Designing a nanobody against a ribonuclease P protein

An arginine at the end of a helix stands out on this patch of the ribonuclease P protein component from an unclassified Ferrovum. It carries a positive charge right beside an aspartate, on a surface otherwise made largely of loops. Our binder is a nanobody of 120 residues. All structures and binding effects here are computed with a model, and none is measured.

The target sequence: MANEKSFVGCDFNAVLARRCGKRGKLFRLFALPNGLDYGRFGQTVAKKICPKAVSRNYMKRVTRQLFRKHASDLMGLDVVLMHQTPFTSFTYNDVALEFEYLVKAIQSCRDLSSI

The starting nanobody: EVQLVESGGGLVQPGGSLRLSCTTSTSISSFRANGWYRQAPGKQRELVASIFSSGKTRYADSMKGRFTISRDNARNTVFLEMNNLTTEDTAVYYCNAKYRPSSSPLQAYWGQGTQVTVSS

Modelled complex:
């Protein structure tokens, strides 16, 4: 079974409401401690940002794979990713570097009192 | 009310070891997770280690495998074993417990902290 799990509206909204996160060029991560021994991942990409469904599905698959790759660093966090800029396979290395940077940046969200 | 009390801090020379303890006033098995944080003068508080109800653990990258978190449910105590200490480990160390009441948000309880000083 996969090591990460999707989550639904109430947890998704709770993550966004706490406003703990970091913005990059391509996307923004928000995070909230969940007390579980695994991470949970949600993401959005607006049609205005990326009109073609095939492209949106590609971007969602890439970021889901990156979440799994960083699973040990995301243990205990509910993470919401908001896409801001479309990307393609030609820019994968830049996407992966930004994801790694943002994962490191959201570690401060583990301290609930800092919110 | 849940109370957490840290002990075991003190002065130690570089390369030395310390074991911190955190005793809780309620059953430790009721928490989803326990953790140790630290705050050095002039710096933000940072996570050191977490232990989850499953027994899985997580450590901040900066600990470099020198620290071990564990717990003893029978004694309602969480431990942090710290080895190969350096002056950068000087901080107040806080224990933490995370609890989620059935339909409420995750909550955290904190101890008052114990000072660890590493100096030659």
């Amino acid at each position: 079974m996969a090591n990460e799990k999707s989550f639904v509206g109430c947890d998704f909204n709770a993550v966004l409401a706490r406003r703990c996160g970091k913005r990059g060029k391509l996307f923004r991560l928000f995070a909230l401690p969940n007390g579980l021994d695994y991470g949970r991942f949600g993401q959005t990409v607006a049609k205005k940002i990326c009109p073609k469904a095939v492209s949106r599905n590609y971007m969602k698959r890439v970021t889901r794979q990156l979440f799994r790759k960083h699973a040990s660093d995301l243990m205990g966090l509910d993470v919401v990713l908001m896409h801001q800029t479309p990307f393609t396979s030609f820019t994968y290395n830049d996407v992966a570097l930004e994801f790694e940077y943002l994962v490191k940046a959201i570690q401060s969200c583990r301290d609930l009192s800092s919110i | 009310e849940v109370q957490l009390v840290e002990s075991g801090g003190g002065l130690v020379q570089p390369g030395g070891s310390l074991r911190l303890s955190c005793t809780t006033s309620t059953s430790i098995s009721s928490f989803r997770a326990n953790g140790w944080y630290r705050q050095a003068p002039g710096k933000q508080r940072e996570l050191v280690a977490s232990i989850f109800s499953s027994g899985k653990t997580r450590y901040a990258d900066s600990m470099k495998g020198r620290f071990t978190i564990s717990r003893d449910n029978a004694r309602n105590t969480v431990f942090l074993e710290m080895n190969n200490l350096t002056t950068e480990d000087t901080a107040v160390y806080y224990c933490n417990a995370k609890y989620r009441p059935s339909s409420s948000p995750l909550q955290a309880y904190w101890g008052q902290g114990t000072q660890v000083t590493v100096s030659s």

Numbering runs sequentially along each chain, without an antibody scheme. That arginine is the target's Arg110, and its neighbor Asp111 forms a salt bridge with the binder's framework Arg45. The binder's three variable loops, CDR1 to CDR3, gather around the target's stretch from Pro33 to Asp37. Each round edits the baseline, meaning the best design so far.

Round one changes serine 54 to threonine and threonine 57 to proline, both in CDR2. In this model, the pair appears to leave the binder far worse at binding. Ser54 hydrogen bonds to the target's Asp37, while Thr57 only grazes its Met75. The model cannot place the variant reliably, so its contacts are unknown. Threonine keeps a hydroxyl but adds bulk, and proline restricts the backbone, so either could disturb the loop.

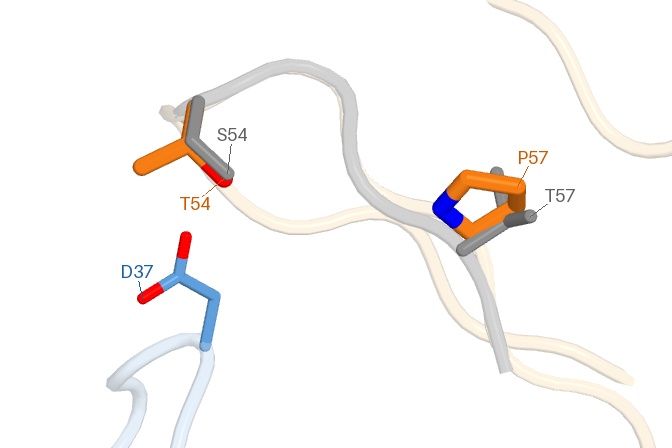
Serine 54 to threonine and threonine 57 to proline, overlaid on the baseline pose near Asp37, with old side chains gray, new ones orange and target residues blue. Each close-up shows one of several predicted models, with close polar atoms joined by dashes; some don't hold up in repeat predictions, and the text doesn't count them.

Round two tries serine 54 to phenylalanine with arginine 58 to serine. The predicted verdict is sharply reduced binding. In the baseline, CDR2's Arg58 lies against the target's Met75 and Arg110 and hydrogen bonds to its Gln107. No dependable pose emerges, but serine is probably too short to reach that far, and phenylalanine has no hydroxyl for Asp37.

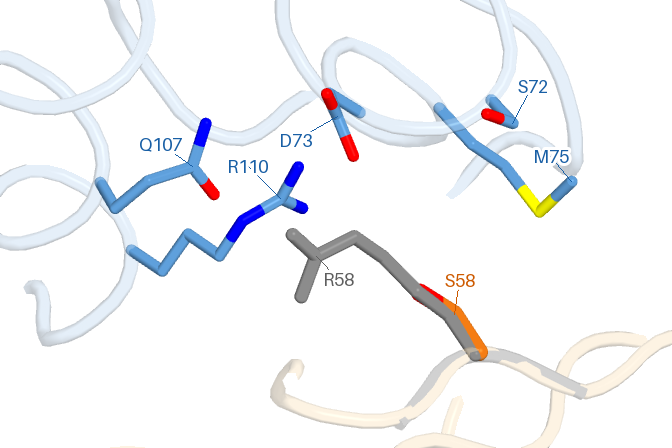
Arginine 58 to serine, overlaid on the baseline pose near the target's Met75, Gln107 and Arg110.

Next comes phenylalanine 52 to asparagine with serine 54 to asparagine, and computed binding is far weaker than the baseline's. Phe52, in CDR2, rests on the target's Gly35, Leu36, Asp37, Met75 and Gly76. The variant's position is uncertain. A small polar amide would be a poor substitute for that broad ring, though the edit at 54 may share the blame.

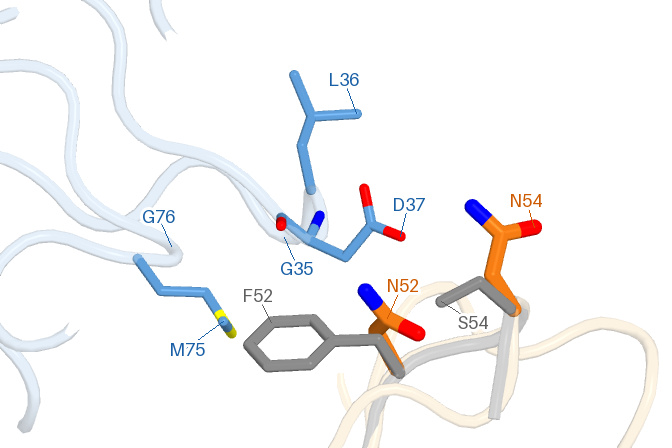
Asparagines at 52 and 54, overlaid on the baseline pose near the target's Leu36, Asp37 and Met75.

Round four, threonine 57 to arginine plus arginine 100 to lysine, appears in the model to make a far poorer binder. CDR3's Arg100 forms a salt bridge with the target's Asp11 while sitting near its positive Arg40. Lysine keeps the charge with less reach, and Arg57 adds a long side chain where there was little contact. Without a trustworthy pose, the cause stays open.

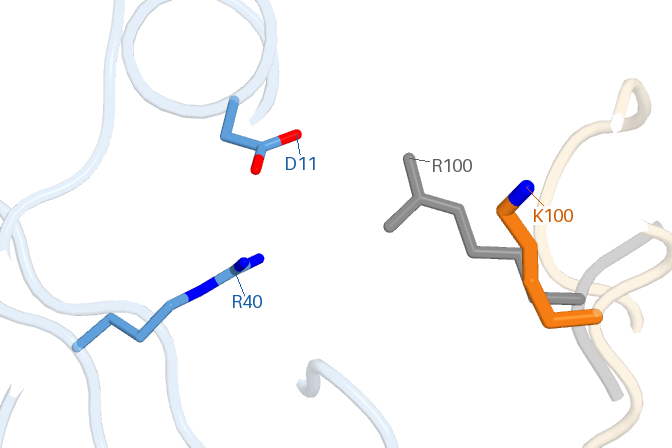
Arginine 100 to lysine, overlaid on the baseline pose near the target's Asp11 and Arg40.

For arginine 32 to lysine alone, the prediction is greatly reduced binding. This CDR1 arginine hydrogen bonds to the backbone of the target's Asn34 and leans on Gly35 and Leu36. The variant never settles convincingly, perhaps because this design depends on a bond that lysine makes less readily.

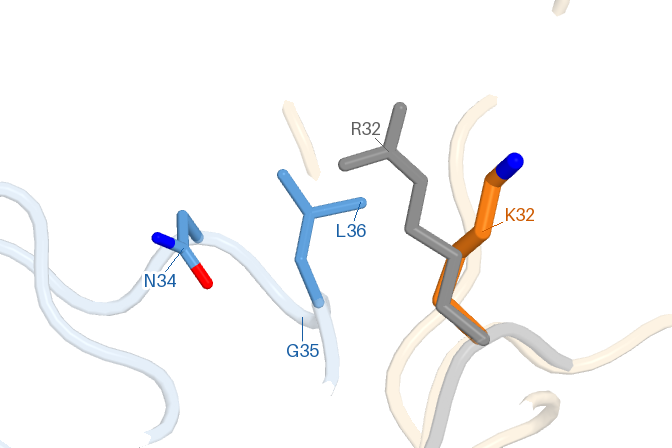
Arginine 32 to lysine, overlaid on the baseline pose near the target's Asn34, Gly35 and Leu36.

Round six combines serine 54 to tyrosine with arginine 100 to lysine, and modelled binding falls far below the baseline's. The links to the target's Asp37 and Asp11 are both at stake, and no clear pose results. Every replacement for Ser54 has been larger, which hints at limited room, but each has come with another edit.

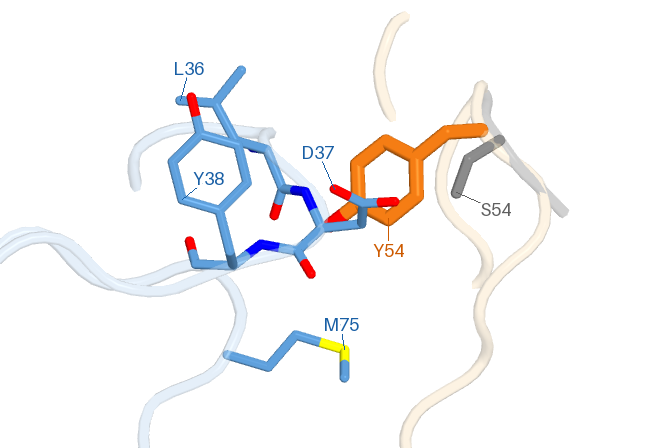
Serine 54 to tyrosine, overlaid on the baseline pose near the target's Leu36, Asp37 and Tyr38.

In the model, leucine 106 to aspartate leaves the nanobody much worse at binding. Leu106, in CDR3, covers the target's Pro33, Asn34 and Gly35. The new arrangement is unresolved, but a proline ring and exposed backbone plausibly suit a nonpolar neighbor better than a charge that needs water.

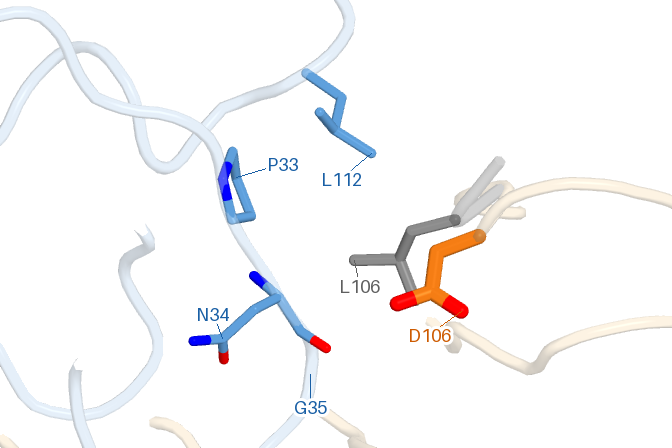
Leucine 106 to aspartate, overlaid on the baseline pose near the target's Pro33, Asn34 and Gly35.

The computed verdict on phenylalanine 52 to leucine is a steep drop in binding. Leucine is still hydrophobic, yet the model finds no convincing fit. The flat ring may be what matters, since it can lie close against the target's Gly35 and Gly76, which have no side chains in the way.

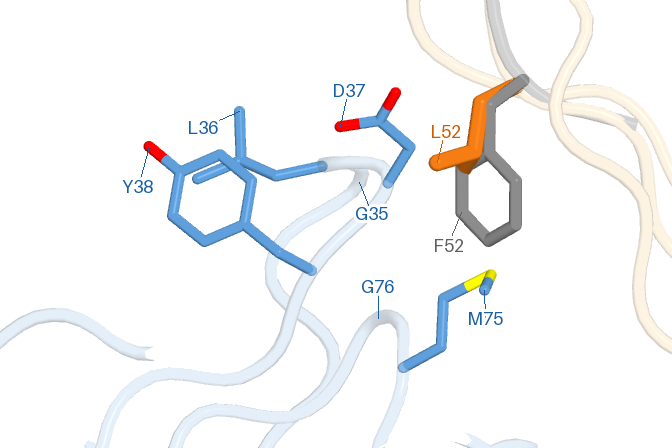
Phenylalanine 52 to leucine, overlaid on the baseline pose near the target's Gly35, Met75 and Gly76.

Round nine changes arginine 58 to tyrosine, and predicted binding is stronger than the baseline's. Tyr58 keeps the hydrogen bond to the target's Gln107 and the contact with Met75 and Arg110, and it also touches Asp73. The old arginine held a positive charge close to Arg110, so tyrosine probably relieves that repulsion while preserving reach. This variant becomes the baseline.

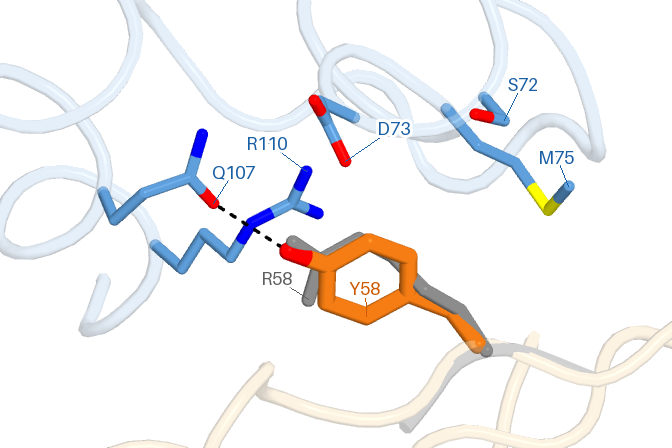
Arginine 58 to tyrosine, with the target's Asp73, Met75, Gln107 and Arg110.

With Tyr58 in place, phenylalanine 52 to arginine appears in the model to weaken binding greatly. The variant has no well-defined pose. Arginine might in principle pair with the target's Asp37, but a flexible, charged chain seems unable to replace the ring over Leu36 and Met75.

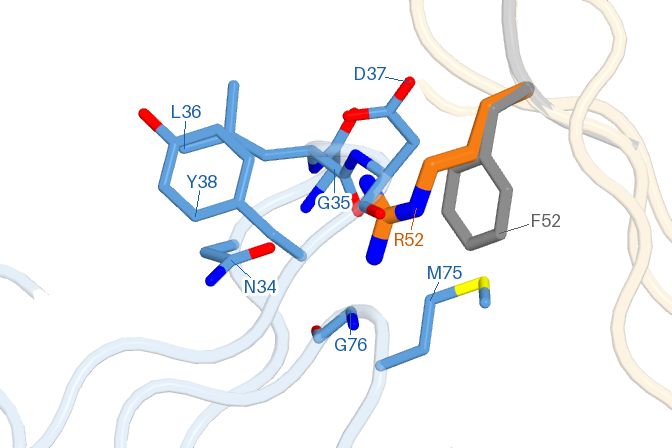
Phenylalanine 52 to arginine, overlaid on the baseline pose near the target's Leu36, Asp37 and Met75.

Round eleven pairs arginine 32 to lysine with alanine 108 to aspartate. The predicted verdict is improved binding. Lys32 gives up the bond to the target's Asn34 but still touches Gly35. In CDR3, Ala108 only brushed the target's Leu112, whereas Asp108 sits against it and hydrogen bonds to its backbone, despite the like charge of Asp111 nearby.

Elsewhere, the binder's Lys98 gains contact with Pro33 and a bond to the target's Arg110 backbone, Lys56 reaches Met75, and Phe52 loses Gly35. The new backbone bonds may explain the gain. However, Asp108 is never tried alone, and the earlier failure of Lys32 came without Tyr58, so neither edit can take sole credit. Both carry forward.

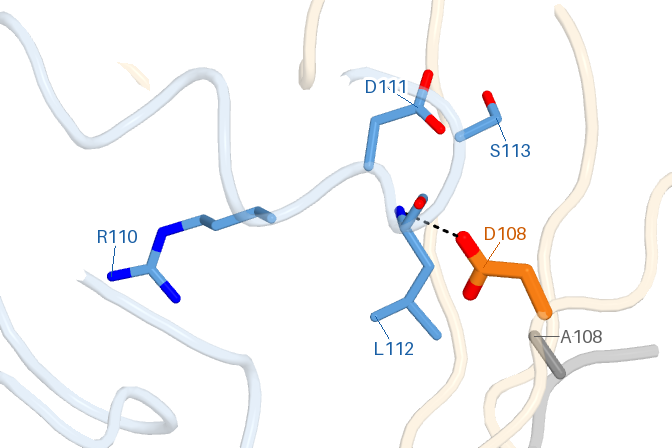
Alanine 108 to aspartate, with the target's Arg110, Asp111, Leu112 and Ser113.

The next variant has tyrosine 58 to glutamate and leucine 106 to alanine, and its computed binding is far weaker than the new baseline's. It cannot be placed with confidence. Glutamate could attract the target's Arg110, but it drops the ring and brings a negative charge toward Asp73. Alanine would leave much of Pro33 to Gly35 uncovered.

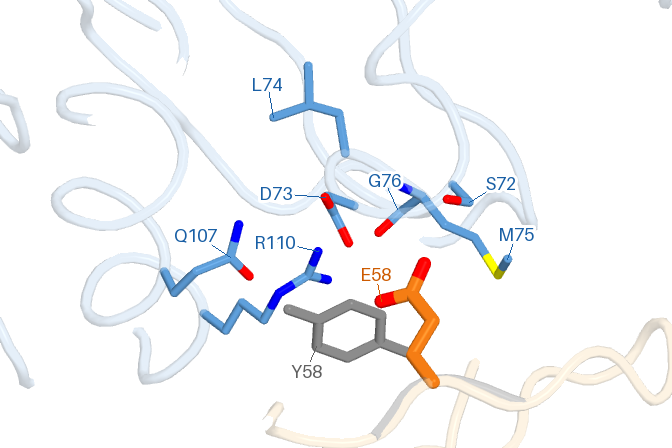
Tyrosine 58 to glutamate, overlaid on the baseline pose near the target's Asp73, Gln107 and Arg110.

In round thirteen, phenylalanine 52 to leucine with leucine 106 to phenylalanine is predicted to leave the binder far worse off. Here the nanobody docks differently. Leu52 meets the target's Ala96 and Leu97, and Phe106 also meets Leu97, so both abandon their old partners. The two hydrophobic side chains do not appear interchangeable.

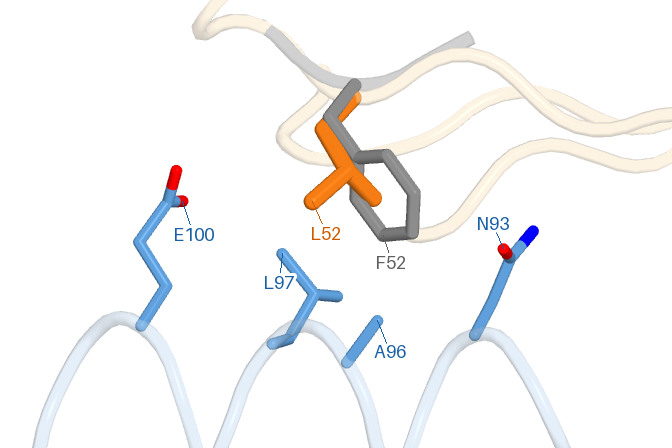
Phenylalanine 52 to leucine, with the old binder overlaid on the new pose near the target's Ala96 and Leu97.

For leucine 106 to phenylalanine with aspartate 108 to arginine, the modelled verdict is much reduced binding, and the pose is uncertain. The ring may crowd the target's Pro33 to Gly35. Arginine removes the like charge beside Asp111, but it cannot accept a backbone hydrogen bond as aspartate can, which may cost the link to Leu112.

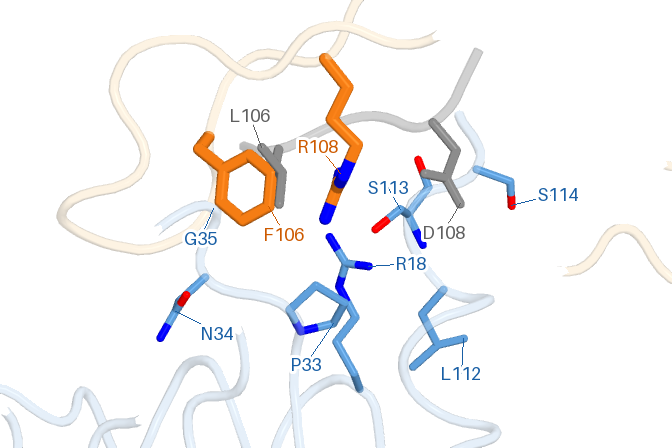
Leucine 106 to phenylalanine and aspartate 108 to arginine, near the target's Pro33, Gly35 and Leu112.

Round fifteen makes phenylalanine 52 to threonine and lysine 56 to isoleucine, and expected binding is far below the baseline's. Both original CDR2 residues touch the target's Asp37 and Met75. No reliable complex forms, possibly because the pair removes both the ring and a positive charge near that aspartate.

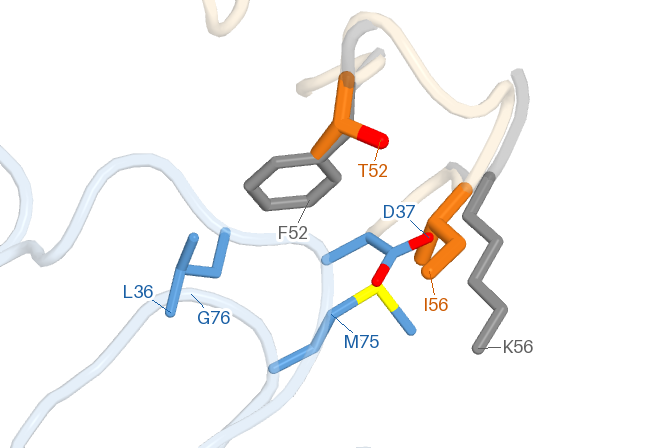
Phenylalanine 52 to threonine and lysine 56 to isoleucine, overlaid on the baseline pose near the target's Asp37 and Met75.

In the model, phenylalanine 52 to serine also appears to leave a far weaker binder. Its placement is unclear, but so small a side chain could hardly span the target's Leu36, Asp37, Met75 and Gly76.

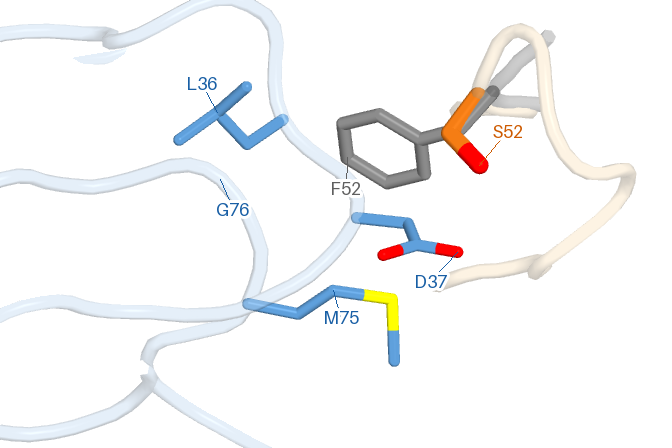
Phenylalanine 52 to serine, overlaid on the baseline pose near the target's Leu36, Asp37, Met75 and Gly76.

The best design is therefore the one from round eleven, carrying Lys32, Tyr58 and Asp108. It is predicted to bind far better than the start, and the model is confident of its interface.

Its sequence: EVQLVESGGGLVQPGGSLRLSCTTSTSISSFKANGWYRQAPGKQRELVASIFSSGKTYYADSMKGRFTISRDNARNTVFLEMNNLTTEDTAVYYCNAKYRPSSSPLQDYWGQGTQVTVSS

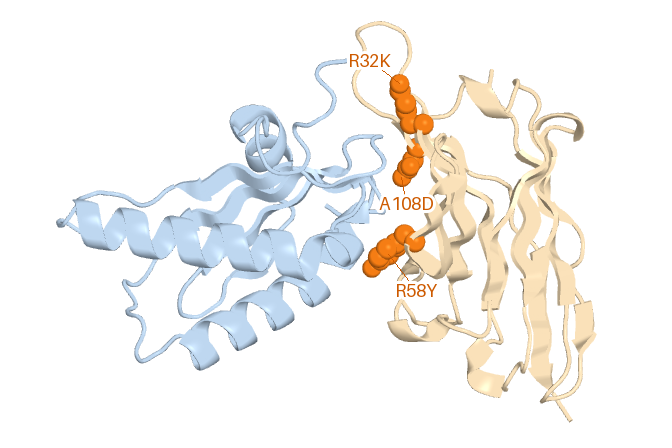
The final complex, with the target pale blue, the binder pale orange and the side chains that differ from the start as orange spheres.

The predictions favor a binder with phenylalanine at 52 over the target's Leu36, Met75 and Gly76, and leucine at 106 along Pro33 to Gly35. At 58 they favor tyrosine, an uncharged ring that lies against the target's Arg110 and bonds to Gln107. Aspartate at 108, reaching the Leu112 backbone, is favored together with Lys32 and Tyr58. The binder's Tyr37 and Lys98 bond to the backbone of the target's Arg110, and its Arg45 pairs with Asp111, though none of these is varied.

The predictions argue against non-aromatic side chains at 52, a negative charge at 106, and a positive charge at 58. On weaker evidence from paired edits, they also discourage resizing Leu106 or enlarging Ser54, whose small hydroxyl meets the target's Asp37.